# An antibody Fv against the helical face of UPF0235 protein E3J66_05750

The surface this Fv covers on UPF0235 protein E3J66_05750 consists mainly of a helix, the loop that follows it and a short helical turn. A strand and the C-terminal tail lie at its edges. All structures and binding effects described here are computed, not measured.

Target sequence: MKIEVKVKPNSKTEEVSQEGDSLMVKVKQPPKEGRANQAVIRLLAQHFGVPQSQVTILSGLRNKNKIIEVLER

Starting Fv: VH: QVQLVQSGAEVKKPGASVKVSCKASGYTFTSNAMHWVRQAPGQGLEWMGYINPSSGTTKYAQNFQDRVTMTRDTSISTAYMELSRLRSDDTAVYYCARFPPVSIPDYGFFYWGQGTTVTVSS VL: DIVMSQSPSSLSASVGDRVTITCKSSQSLSNDPDAPAALAWYQQKPGKSPKLLIYWADSLASGVPDRFSGSGSGTDFTLTISSLQPEDFATYYCQQGFEGFTFGQGTKLEIK

Computed backbone of the complex, before any changes:
């Protein structure tokens, strides 16, 4: 399953919300590289209730707009 | 108030199949995965897999890959777990379990069904 | 598959005691040493469904008393009960959430 995600770094709160056909993910971490990306993976694993390894960033590693895959193996 | 209500106890013979249901209420059925966990008498917890209720897609634990089928009916907010080619060591209590809604940050099985006892005997 | 090993298998303790239970995973439960490990702890009483106590190794689940705490990283984790209450006598399970969801074999905590 592939999902478009918009990331808001440096937020005061952690949040996942629906915005049209995509998800908005607020993280407390700065937009520096792996810090925000790891928080996005953690929050999405929590959101979908799946193992953390099932959540992968396919594109947009250095971009606020990301394509996320929840793996099904 | 979140509730997961499971179907009643089952007695089966080796080689048969069993299908356990889990009806969810109190938050949106399609919001996150429904998991299945079993517990043999006097033993620990064993994760079997999950279904994404929105898409119907599944992930099974390796030990159950060839014998388990998880399905759902979104119109009645119900998930199903079917285990085939039963053997005596499949005797266990079978639970459905869920993560909480997005507003609760817990990463784990916060909600559990009451359990369904499945007994496999000759 | 990730194997989870708990120690001890059982123990006896008195009300008011401080208790620790350990859990080891066969692989690291995080991608990054700065990220929280995908490790949870559960309590289960006979005839009852499990109850979530701790998630992300050290975060207290909603409604759980603060005498419960979790610690650890990488492959080594600990559940601590700072002052046992009568209602804490139960079986405790660790669980990884990194690659599937695997439980430890359980630790039975009995009244002394």

Binder residues carry H: or L: for the heavy or light chain, and target residues have no prefix. Numbering is sequential along each chain. Each step mutates the parent, meaning the best design so far.

## CDR-L3 beside Q52

Step 1. The interface after L:G97E + L:G100L is predicted to be far less stable. In the parent, L:G97 forms a backbone hydrogen bond with the backbone of Q52, and L:G100 grazes P51. The variant cannot be placed reliably on the target, so its contacts are unknown. Both glycines stay.

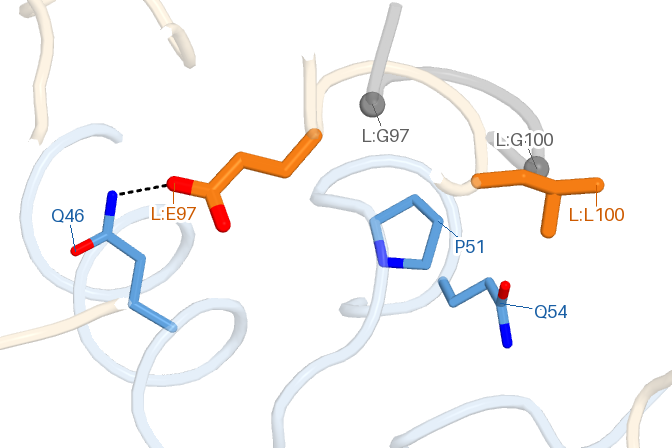
L:G97E + L:G100L near Q46, P51 and Q54, with old side chains gray, new ones orange and target residues blue. In every panel, a dashed line is a polar contact in that particular model; a bond that most other predictions lack is treated as absent in the text.

Step 2. In the L:G97R variant, the modelled interaction is greatly weakened, again with no trustworthy pose, and the parent stands. Changing this glycine alone is enough to do the damage. A long side chain probably lacks room where the backbone approaches Q52.

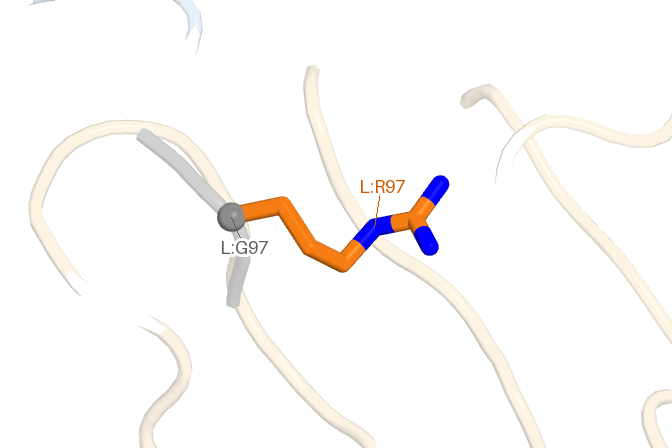
The site of L:G97R, with no target residue close enough to draw.

## Heavy-chain loops along Q46 to G49

Step 3. For H:P105A + L:G100S, the predicted call is little change in binding. The backbone hydrogen bond from H:P105 to Q46 fades to a light touch, and L:S100 skims P51 as the glycine does. H:V102 gains contact with E15, V16 and Q46, while H:Y50 loses its packing against P51. These shifts may cancel out, and neither mutation is kept.

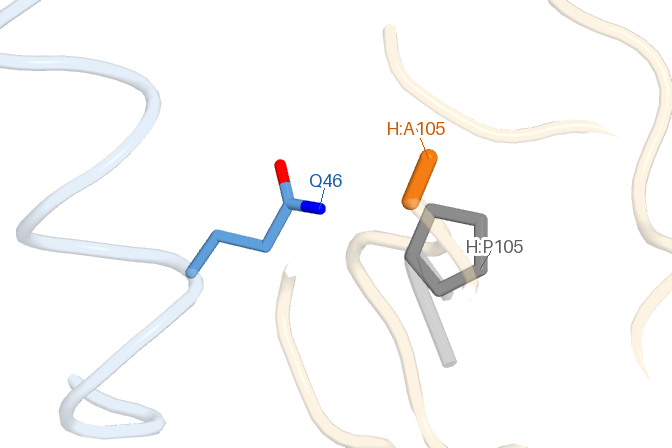
H:P105A beside Q46.

Step 4. The interface after H:N32S is computed to be more stable. The CDR-H1 asparagine rests against F48, whereas the smaller serine only brushes H47, F48 and G49. The backbone hydrogen bond to Q46 passes from H:P105 to H:I104, L:D32 gains a hydrogen bond to Q38, and L:F98 settles against S53. Less bulk here may let the other loops seat better. This variant becomes the parent.

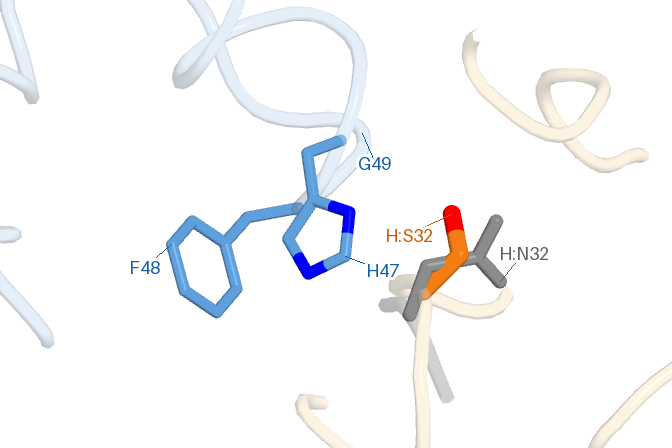
H:N32S beside H47, F48 and G49.

## Light-chain loops from Q38 to S53

Step 5. In the L:F98L variant, the predicted interaction is weakened. Leucine preserves the backbone hydrogen bonding to S53 but loses the ring's packing against Q52 and S53, which suggests that the broad aromatic face matters. Elsewhere, the bond from L:D32 to Q38 and the packing of H:T57 against E72 disappear. Phenylalanine stays.

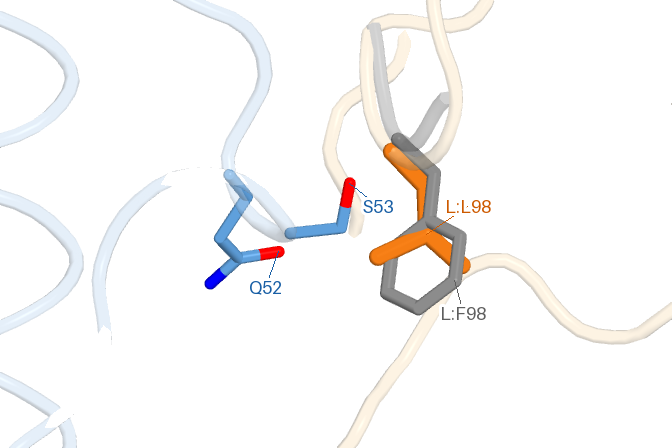
L:F98L beside Q52 and S53.

Step 6. For L:P36D, the predicted call is reduced binding. Proline lies against R42, while aspartate makes only glancing contact with R42 and Q52. No salt bridge appears despite the opposite charges, so the mutation seems to give up packing and loop rigidity for little return. It is dropped.

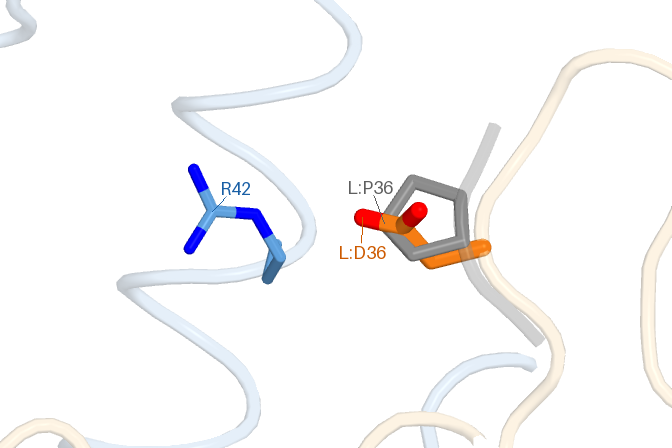
L:P36D beside R42.

Step 7. The interface after L:D34Y + L:A35F is expected to be more stable. In the parent, L:D34 has no persistent contact and L:A35 just reaches Q38. The new L:F35 spreads across Q38, I41, R42 and Q52, L:Y34 grazes Q38, and the H:P100 backbone gains a hydrogen bond to Q46. A phenyl ring suits the isoleucine and the aliphatic stems of its polar neighbours, although this step cannot divide credit between the mutations. Both are carried forward.

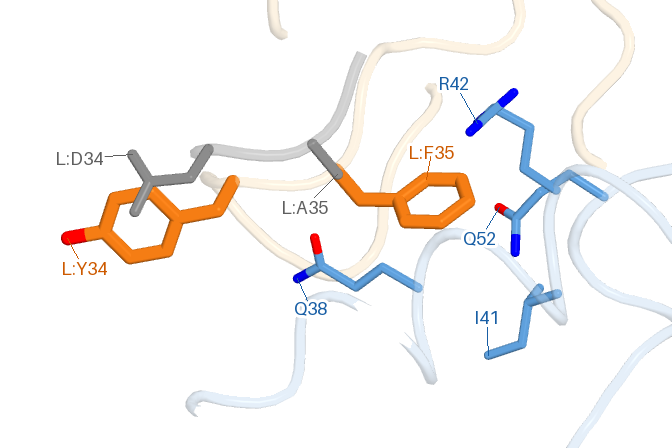
L:D34Y + L:A35F with Q38, I41, R42 and Q52.

## CDR-H3 at Q46 and CDR-H2 near the tail

Step 8. In the H:P105G variant, the modelled interaction is weakened. Either residue touches Q46 only lightly. The backbone bond to Q46 moves from H:I104 to H:D106, and H:K59 loses its packing against Q54. Alanine is tolerated here in step 3, albeit in another background, so glycine may leave the loop too flexible. Proline stays.

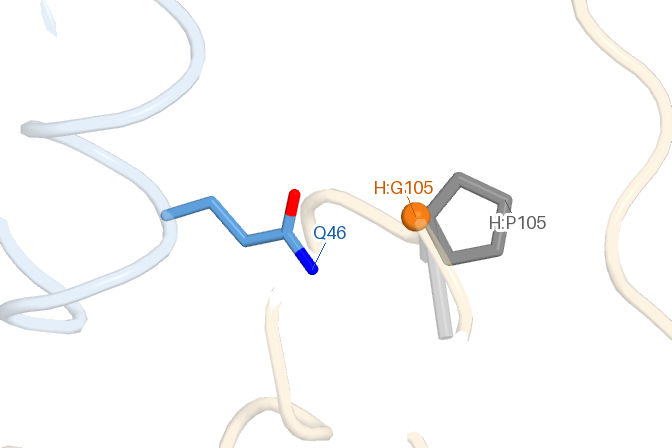
H:P105G beside Q46.

Step 9. For H:Y50W, the prediction is reduced binding. Tyrosine sits against V50 and P51 and hydrogen-bonds to Q54. Tryptophan keeps V50 and reaches E72, but gives up the P51 packing and the Q54 bond. The larger ring may fit this site poorly, and it is not kept.

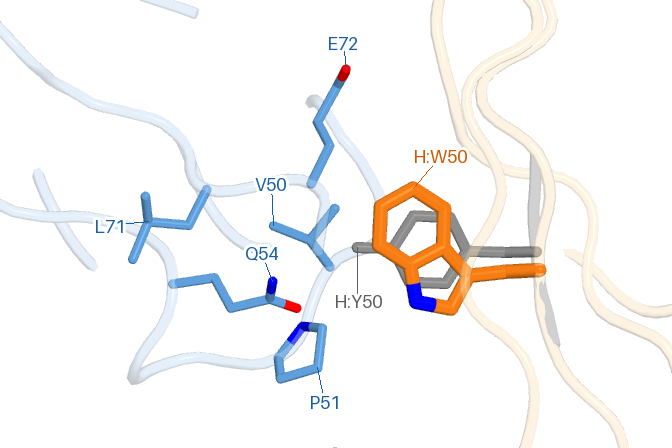
H:Y50W among V50, P51, Q54, L71 and E72.

Step 10. The interface after H:D106G is predicted to be more stable. Aspartate hardly meets Q46, whereas glycine hydrogen-bonds to it through the backbone, perhaps by adopting angles that other residues find strained. L:P36 regains its packing against R42, though H:Y50 eases off P51 and H:K59 off Q54. This variant is the new parent.

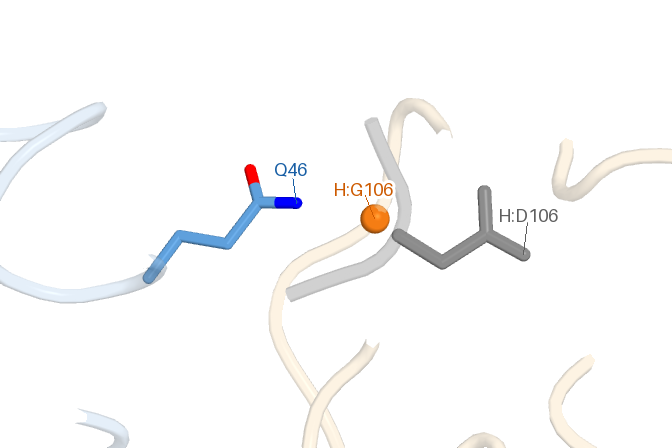
H:D106G beside Q46.

Step 11. In the H:S55Q variant, the computed interaction is preserved. Serine skims E72, and the longer glutamine reaches M1. Packing improves between H:Y50 and P51 and between H:K59 and R73, but the parent's backbone hydrogen bond from L:Y34 to Q38 is lost. With no net gain, serine stays.

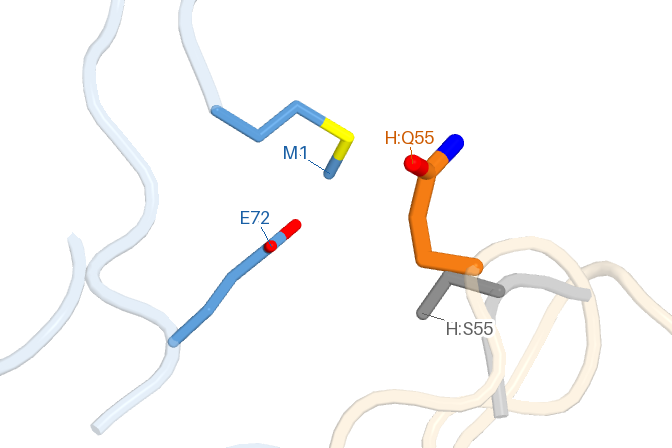
H:S55Q with M1 and E72.

## The Q38 patch and the surroundings of P51

Step 12. For L:F35L, the predicted call is essentially unchanged binding. Leucine holds Q38 and I41 without the ring's reach to R42 and Q52, and L:Y34 now leans on Q38. A smaller hydrophobic side chain appears sufficient here. The parent keeps phenylalanine.

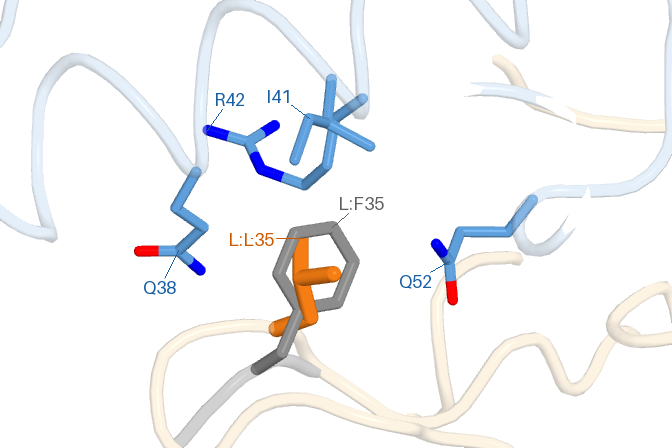
L:F35L with Q38, I41, R42 and Q52.

Step 13. The interface after H:H35T is modelled as about as stable as before. Histidine hydrogen-bonds to the G49 backbone, while the shorter threonine makes no lasting contact. H:A33 also loses its packing against G49, and H:Y50 recovers P51. The histidine's bond seems dispensable, but the mutation offers no advantage and is left out.

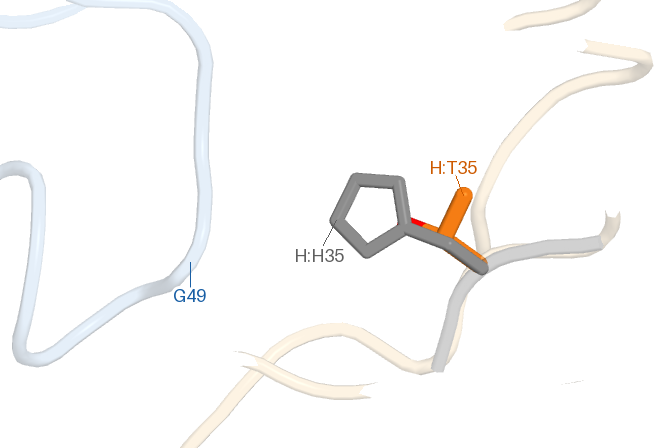
H:H35T beside G49.

Step 14. In the H:Y50L variant, the predicted interaction holds steady. Leucine gives up the V50 packing and the Q54 bond, merely brushing G49 and P51, and the L:Y34 bond to Q38 lapses. This suggests that the penalty in step 9 comes from tryptophan's bulk or shape more than from the missing hydroxyl. Tyrosine stays.

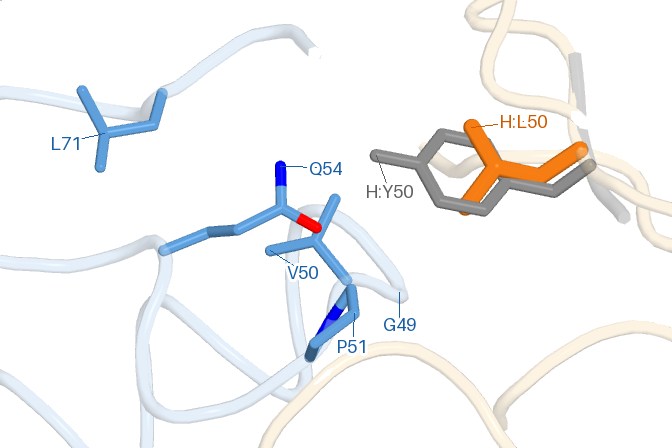
H:Y50L among G49, V50, P51, Q54 and L71.

Step 15. For H:T58K, the prediction is no real effect on binding. Threonine lies just within reach of E72, and lysine finds no stable partner despite that nearby acid. H:A33 slips off G49. The position looks peripheral, and the parent is unchanged.

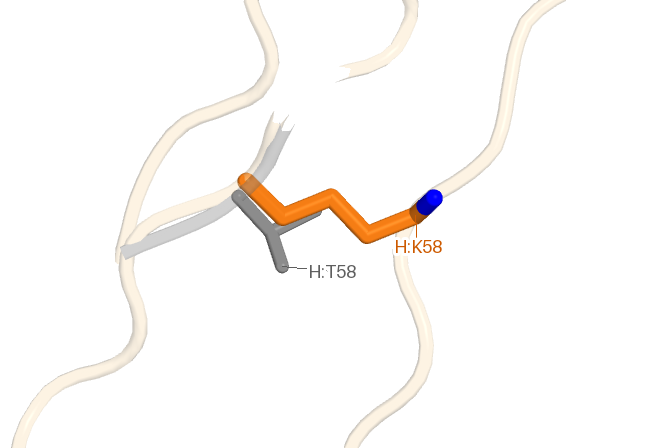
The site of H:T58K, with no target residue close enough to draw.

Step 16. The interface after L:E99S is expected to be about as stable as the parent's. The glutamate hydrogen-bonds to S53 in the starting design, but by now it only grazes P51 and S53, as does serine. H:K59 gains a hydrogen bond to Q54 while L:Y34 loses its bond to Q38. The mutation is not adopted.

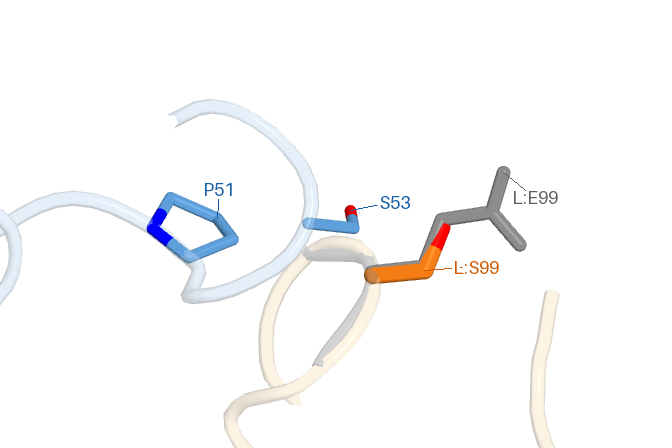
L:E99S beside P51 and S53.

Step 17. In the L:Y34F variant, the modelled interaction is preserved. The backbone bond to Q38 gives way to a faint contact, and H:A33 loses its packing against G49. The hydroxyl appears to add little, and the parent stands.

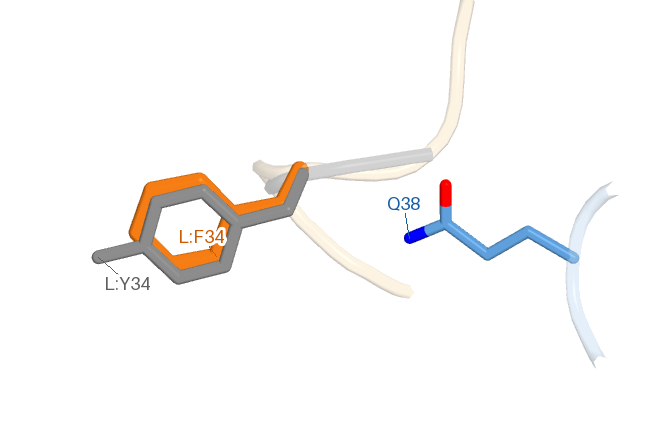
L:Y34F beside Q38.

## The interface as a whole

The best design is the starting Fv with H:N32S + L:D34Y + L:A35F + H:D106G. It is predicted to bind far better than the start, and its interface is modelled with confidence.

Final Fv: VH: QVQLVQSGAEVKKPGASVKVSCKASGYTFTSSAMHWVRQAPGQGLEWMGYINPSSGTTKYAQNFQDRVTMTRDTSISTAYMELSRLRSDDTAVYYCARFPPVSIPGYGFFYWGQGTTVTVSS VL: DIVMSQSPSSLSASVGDRVTITCKSSQSLSNDPYFPAALAWYQQKPGKSPKLLIYWADSLASGVPDRFSGSGSGTDFTLTISSLQPEDFATYYCQQGFEGFTFGQGTKLEIK

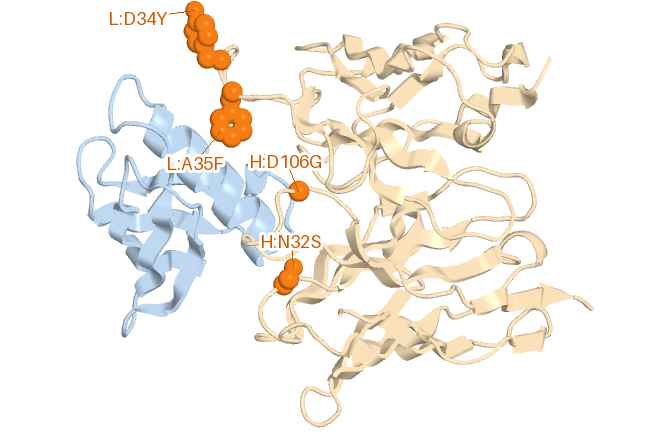
The final complex, with the target pale blue, the binder pale orange and side chains that differ from the start as orange spheres.

The predictions favor a binder that meets this surface largely with its backbone. CDR-H3 surrounds Q46 with hydrogen bonds from the main chain of H:P100, H:P101, H:I104 and H:G106. H:A33 pairs with the backbone of F48, and L:G97 and L:F98 with those of Q52 and S53. Small residues are favored at or beside these close approaches, namely H:S32, H:G106 and above all L:G97.

Nonpolar side chains supply most of the packing. The predictions favor an aromatic ring at L:F98, proline at L:P36 against R42, and phenylalanine or leucine at L:F35 over Q38 and I41, with tyrosine or phenylalanine preceding it. H:F99, H:V102, H:Y107, L:W56 and L:F101 also line the interface, though no step tests them.

The changes to avoid are long charged side chains at L:G97, leucine at L:F98, aspartate at L:P36, glycine at H:P105 and tryptophan at H:Y50. The polar replacements tried at H:H35, H:S55, H:T58 and L:E99 leave predicted binding about where it is.